# Side chains at the interface between a minibinder and a DUF35 protein

The surface that the binder covers on its target, a bacterial DUF35 domain-containing protein, consists mainly of β-strands and adjoining loops. The binder, a 66-residue minibinder, meets it chiefly through its own third and fourth strands. All structures and binding effects described here are computed, and none has been measured.

Target sequence: MPDDPAEPPRLLGSRCEDCGEHFFPRRAVCAKCLSERMADVLLGPRGTLYSYTFVHFPLFGSTRVEHIGYGVGQVDLPEGPRVQLPLAGRQEDYRVGLPVEAELEPLREEGGQEIVIIRFRPVASS

Starting binder sequence: EIRFEAELLRKDENRLFVRLRLFDPDGRLLNSIFFPVPASVSEISGTIVAKDRDGRERRFDFRRRL

Modelled complex:
Amino acid sequence: MPDDPAEPPRLLGSRCEDCGEHFFPRRAVCAKCLSERMADVLLGPRGTLYSYTFVHFPLFGSTRVEHIGYGVGQVDLPEGPRVQLPLAGRQEDYRVGLPVEAELEPLREEGGQEIVIIRFRPVASS
Amino acid sequence: EIRFEAELLRKDENRLFVRLRLFDPDGRLLNSIFFPVPASVSEISGTIVAKDRDGRERRFDFRRRL
């Protein structure tokens, strides 16, 4: 399958116009200096994996359990915020410190519209 | 010793909302995550991976009844 040249998504956050601190998700009040002068800003799309967790749930009624689960990552963005989002792929794809990049993942359709989520994936090294 | 807490925060019709927290021996929070699981789930397992305050990667395997 050919790669899609589409630009990766970015995260909508806030920048305090008084102290310059960045936040995700958006805030009406700066958590650092209490200013209300907050501007919308796009963050990412790349970051550094700070920590991660993979969670699994056994299926009922089977001694040969099929794993259902997913990964969640805490990612440091270059703008400062640490954000939590789902991870693509498997636990073996990750290590602390790994460069990651945001992507859109289709979740479901409602009312004829596609619902998507943002998740991180490893940055391709080659 | 690393300390682990799992907490059921709330549930709705289809989901349980769970928070996991991991603390170092000094009581410092190393990791805190919040995630949904299907409401029918009675037990979760998995692995938390984070760096401790010395920069060493720590892996914590867990199993917890909800």

Each candidate carries one or two replacements in the binder and is compared with the running best, initially the starting design.

## The paired strands and their neighbours

With F to A at position 34 and T to N at position 47, interaction with the target is predicted to be essentially unaffected. Both positions keep their backbone hydrogen bonds, to target Q84 and F54 respectively. The asparagine also hydrogen-bonds to target Q91, which threonine simply rests against. The starting design stays in place.

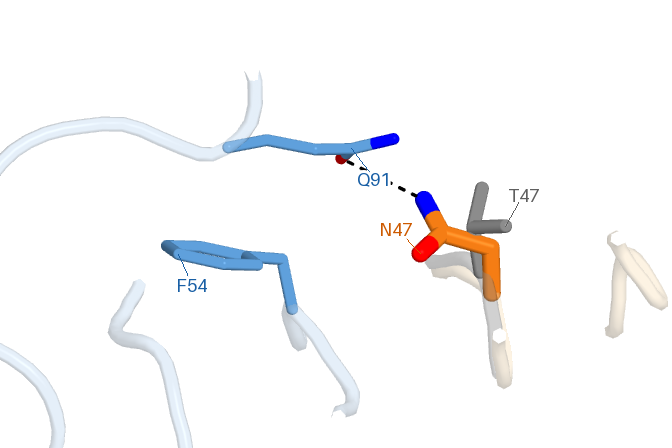
T to N at position 47 beside target F54 and Q91, with the old side chain gray, the new one orange and target residues blue. Each close-up shows one of several predicted models, with close polar atoms joined by dashes; a bond that most other predictions lack is treated as absent in the text.

If T to V at position 47 is made alone, the binder is expected to bind about equally well. Valine loses the contact with target Q91 but keeps the backbone pairing with F54, suggesting that the main chain matters more here than the side chain.

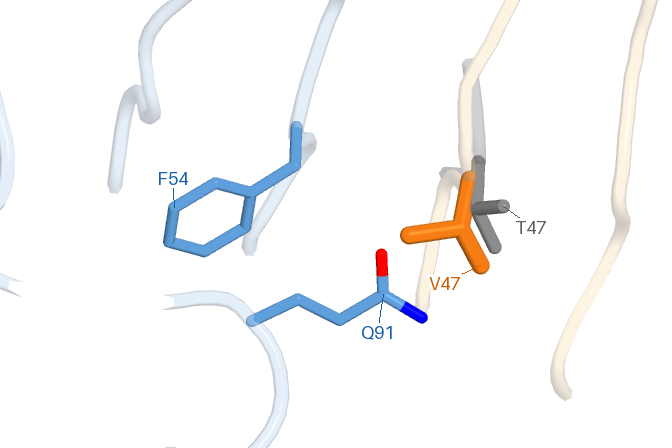
T to V at position 47, with target F54 and Q91.

The next model combines F to I at position 35 with S to A at position 40, and it appears to leave binding much as it was. Isoleucine holds on to target V55 but not Y70, while alanine gives up serine's contact with target F60. These contacts seem dispensable in this combination.

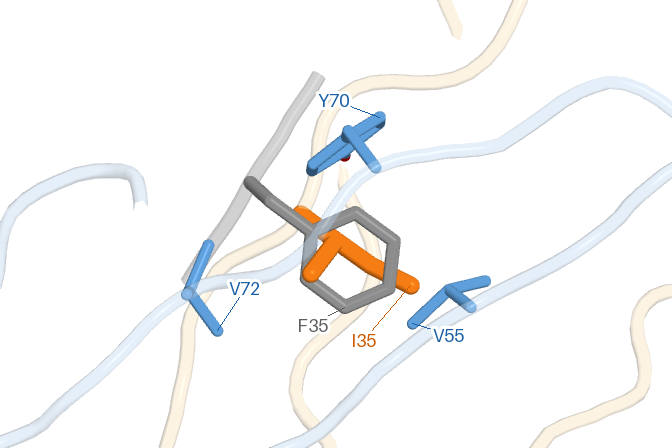
F to I at position 35, with target V55, Y70 and V72.

Under F to L at position 62, the predicted interaction is disfavoured. Phenylalanine reaches from the binder's fifth strand to target T53, whereas the smaller leucine makes no lasting contact. The ring may fill space at the interface or support the binder's own fold.

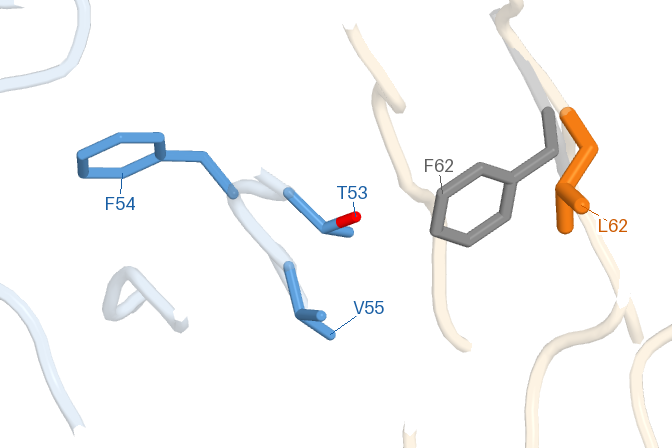
F to L at position 62, with target T53, F54 and V55.

## Around target Y50 and V96, and across to F60

If K to P at position 51 is made, the binder is predicted to bind far better. Lysine lies against target V96 alone, while proline touches both V96 and Y50. Its compact, nonpolar ring plausibly suits these hydrophobic neighbours and steadies the backbone. Binder S32 gains a backbone hydrogen bond to target Q74, but that bond also appears in the neutral candidates above. This candidate becomes the running best.

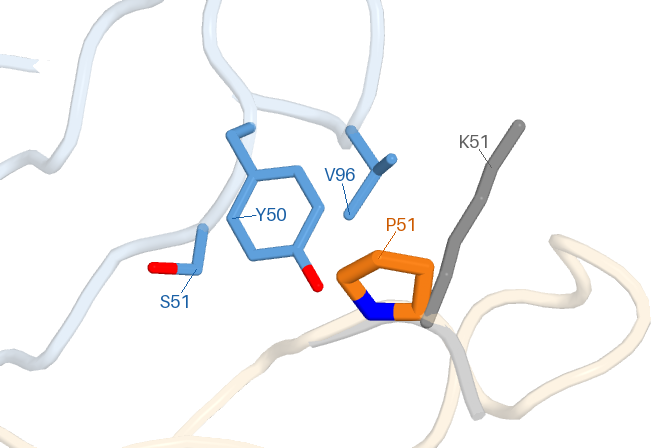
K to P at position 51, with target Y50, S51 and V96.

Modelling P to I at position 51 indicates severely impaired binding. Isoleucine touches the same target residues, Y50 and V96, so the contacts do not explain the loss. Proline's particular shape or backbone restraint probably matters more than hydrophobicity alone, and proline is retained.

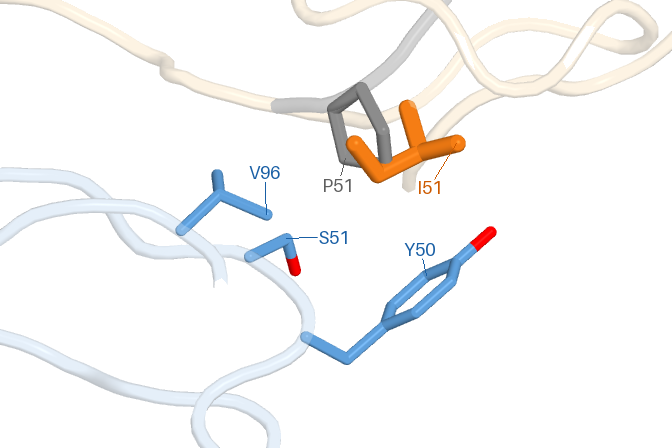
P to I at position 51, with target Y50, S51 and V96.

Under P to V at position 36, the computed interaction is largely unaffected. The position exchanges a backbone hydrogen bond to target Y70 for nonpolar contact with F60. Binder F35 gains contacts with target F57 and V72, while binder N31 and S32 lose their bonds to target Q74. The gains and losses may cancel.

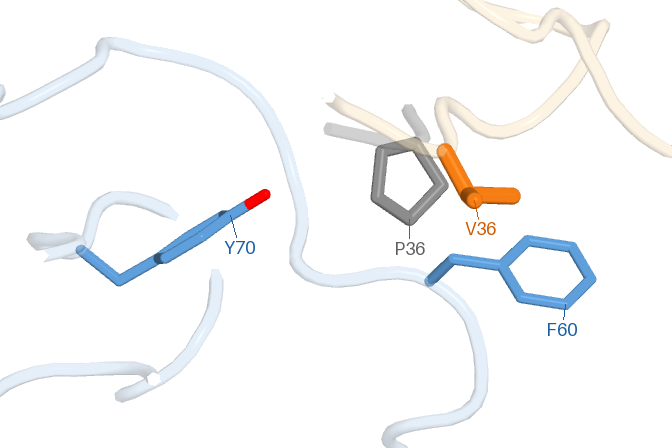
P to V at position 36, with target F60 and Y70.

If V to L at position 49 is made, the binder is expected to bind worse. Leucine preserves valine's backbone pairing and side-chain contact with target Y52, and additionally reaches R95 and V96. The added contacts do not account for the decline, which may reflect the greater strand preference of β-branched valine.

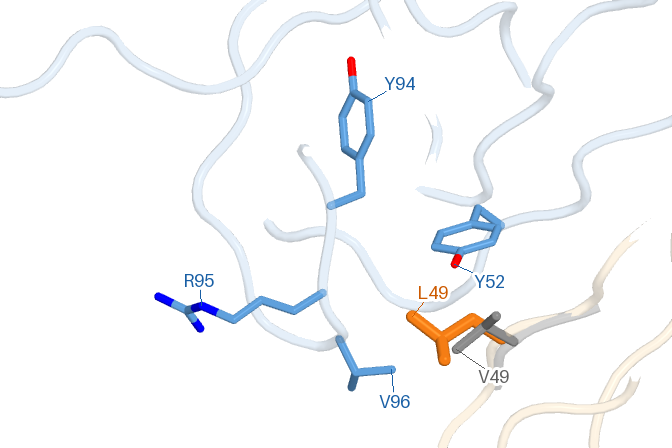
V to L at position 49, with target Y52, Y94, R95 and V96.

A to E at position 50, when modelled, appears to leave binding about the same. Either side chain only grazes target Y50, S51 and V96, which may be why a charge is tolerated. Elsewhere, binder E57 gains contacts with target R95 and the V96 backbone, while binder T47 loses its pairing with target F54.

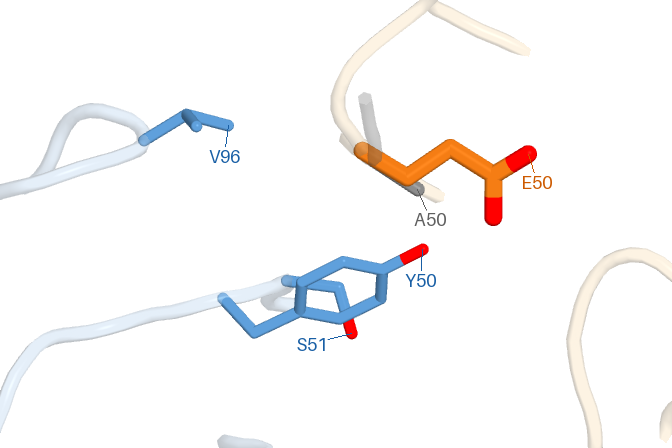
A to E at position 50, with target Y50, S51 and V96.

With F to Y at position 34 and P to W at position 51, the predicted interaction is strongly disfavoured. The binder cannot be placed reliably, so the fate of its contacts with target Q84, Y50 and V96 is unknown. Losing proline is a likely cause, given the isoleucine result, but the two replacements are not separated.

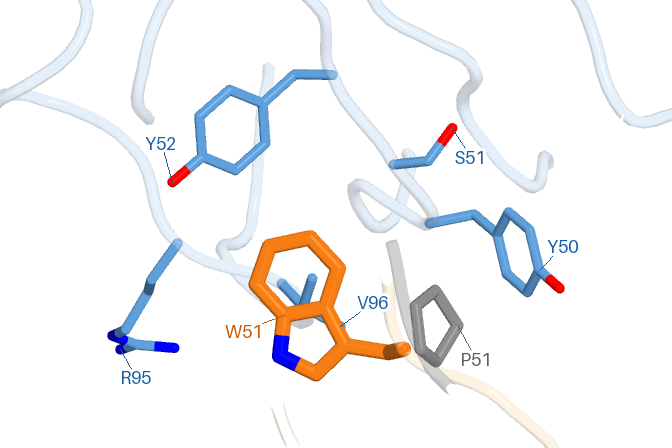
P to W at position 51, laid onto the earlier design's pose, with target Y50, S51, Y52, R95 and V96.

## The target surface around T53, V55 and F57

If P to A at position 38 and I to V at position 48 are made, the binder is predicted to bind far worse. Alanine loses proline's contact with target F57, while valine still meets target T53 with a shorter side chain. Both replacements remove nonpolar bulk, and either could be responsible.

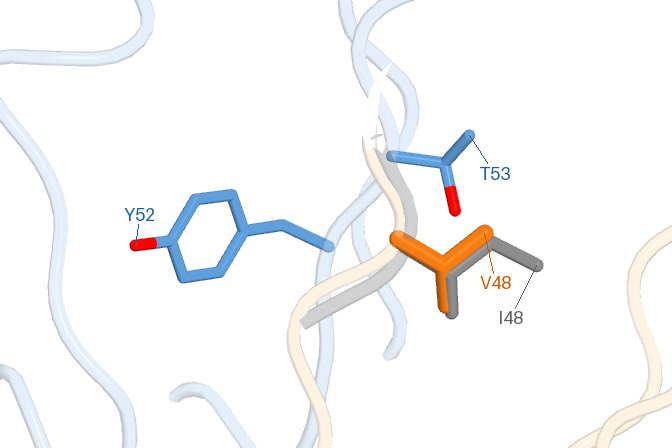
I to V at position 48, with target Y52 and T53.

A model with F to M at position 35 and F to D at position 62 suggests greatly impaired binding. No trustworthy arrangement of the complex emerges. The two rings originally meet target V55 and Y70, and T53, respectively. A charge at position 62, where even leucine is unfavourable, could be disruptive, although methionine may contribute.

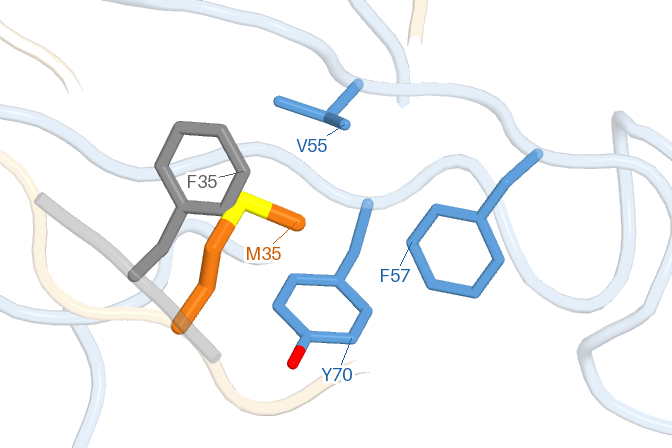
F to M at position 35, with target V55, F57 and Y70.

Under L to I at position 30 and S to N at position 32, the computed interaction is disfavoured. Position 30 goes from brushing target Y50 to forming a backbone hydrogen bond with it, and position 32 keeps its backbone bond to target Q74. Binder I33, however, loses contact with target V72 and Q84. Neither replacement can be singled out.

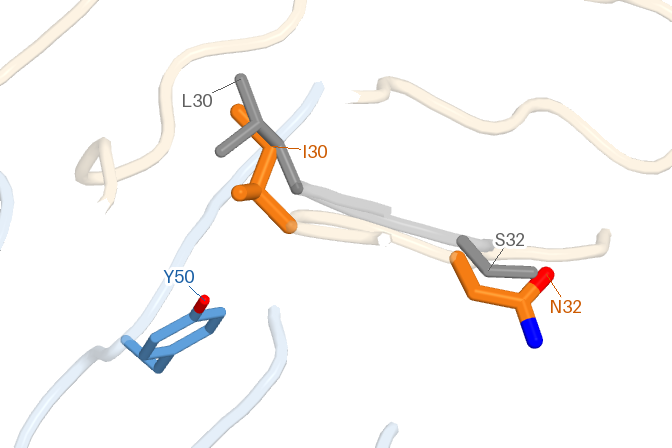
L to I at position 30 and S to N at position 32, with target Y50.

## The patch formed by target V55, F57, Y70 and V72

If F to Y at position 35 is made, the binder is expected to bind worse. Tyrosine keeps the contacts with target V55 and Y70, adds V72 and hydrogen-bonds to the Y70 backbone. Meanwhile, binder I33 and F62 lose contact with target Q84 and T53, respectively. Accommodating a hydroxyl in this hydrophobic patch may cost more than the new bond returns.

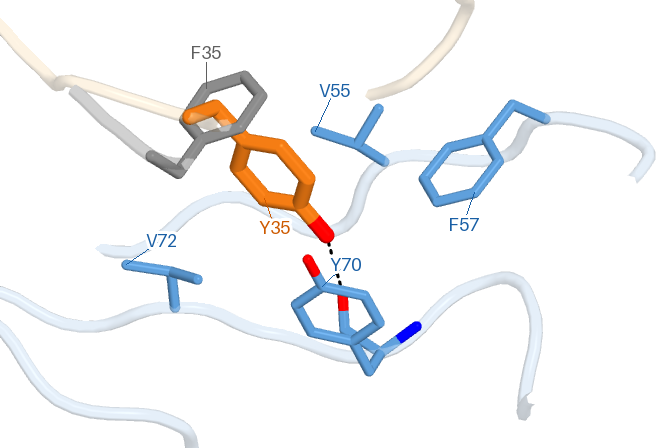
F to Y at position 35, with target V55, F57, Y70 and V72.

Modelled together, F to S at position 35 and I to L at position 44 appear to impair binding severely. Serine offers a hydrogen bond to target Y70 in place of the ring's nonpolar contacts, and position 44 shifts from target V55 to F57. Neither position now covers V55, a plausible source of the loss.

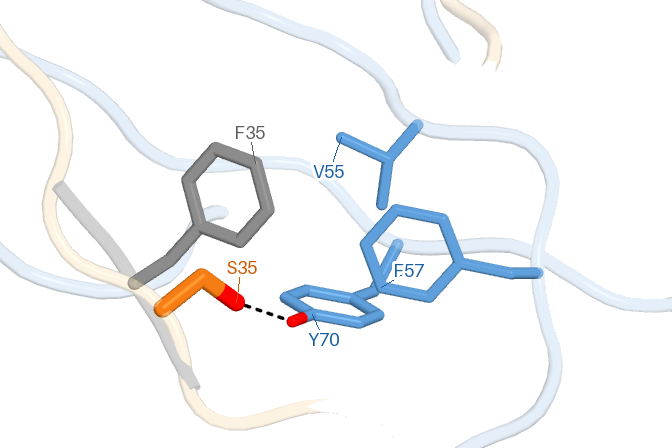
F to S at position 35, with target V55, F57 and Y70.

Under F to D at position 35, the predicted interaction is strongly disfavoured. Aspartate touches target Y70 but leaves V55, and binder N31, F34 and P36 lose hydrogen bonds to target Q74, Q84 and Y70, respectively. A carboxylate is costly to shield from water, and here it seems to unsettle the surrounding strand.

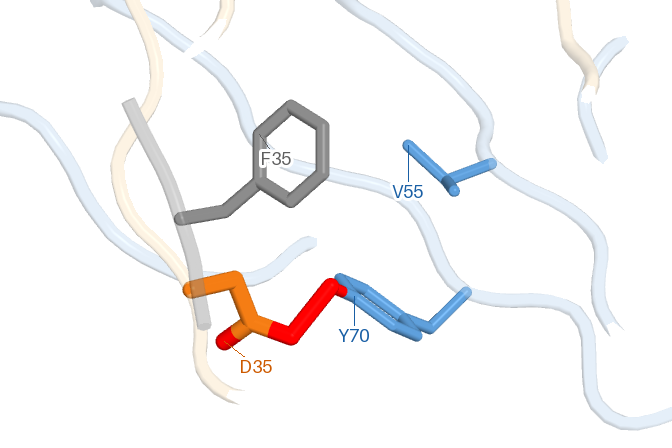
F to D at position 35, with target V55 and Y70.

If N to D at position 31 and F to L at position 35 are made, the binder is predicted to bind better. Aspartate keeps the hydrogen bond to target S51 but drops the one to Q74. Leucine meets target F57 and V72 instead of V55 and Y70, and binder I44 also settles against F57. A flexible, nonpolar side chain plausibly suits this patch, but the gain belongs to the pair. Both replacements join P51 in the new running best.

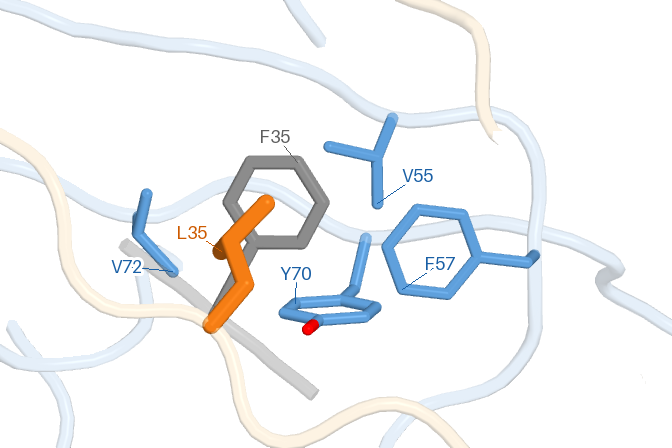
F to L at position 35, with target V55, F57, Y70 and V72.

In this background, modelling I to L at position 44 leaves binding essentially unchanged. Both isomers rest against target F57, and isoleucine is kept. This tolerance points to serine as the likelier culprit in the earlier pairing, although the backgrounds differ.

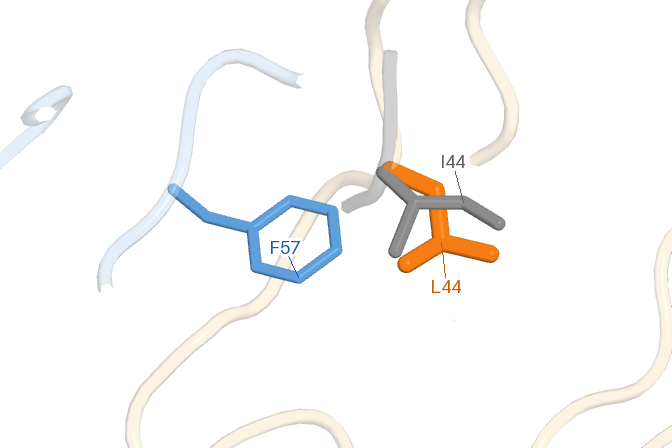
I to L at position 44, with target F57.

## What the target asks of a binder

The best design overall carries N to D at position 31, F to L at position 35 and K to P at position 51. It is predicted to bind far better than the starting design, with a confidently modelled interface.

Final binder sequence: EIRFEAELLRKDENRLFVRLRLFDPDGRLLDSIFLPVPASVSEISGTIVAPDRDGRERRFDFRRRL

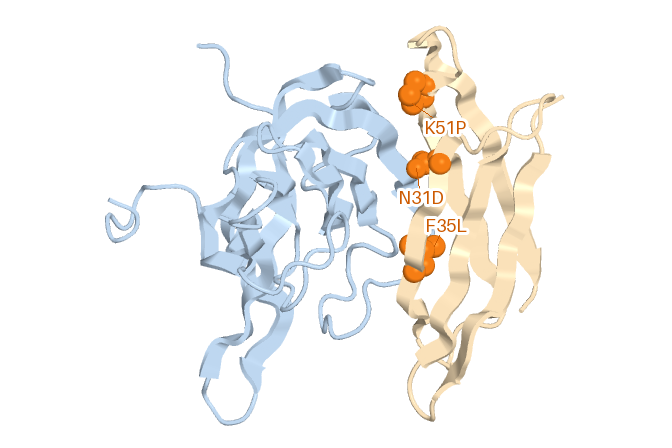
The whole final complex, with the target pale blue, the binder pale orange and side chains that differ from the start as orange spheres.

The predictions favour a binder whose positions 45, 47 and 49 pair through the backbone with target H56, F54 and Y52, supported by backbone bonds from positions 30, 32 and 34 to target Y50, Q74 and Q84. The clearest side-chain preference is proline at position 51, against target Y50 and V96. Position 35 is best served by a nonpolar residue, notably leucine together with an aspartate at position 31 that bonds to target S51. Binder L35, V37, V41 and I44 then form a hydrophobic cluster around target F57.

The models also favour retaining valine at position 49 and phenylalanine at position 62, although the latter no longer contacts target T53 in the final design. Positions 36, 44, 47 and 50 tolerate the alternatives tried. The changes to avoid are a hydroxyl or negative charge at position 35, the loss of proline at position 51, and shortening positions 38 and 48 together. Extra contacts alone, as with leucine at position 49 or tyrosine at position 35, do not ensure stronger predicted binding.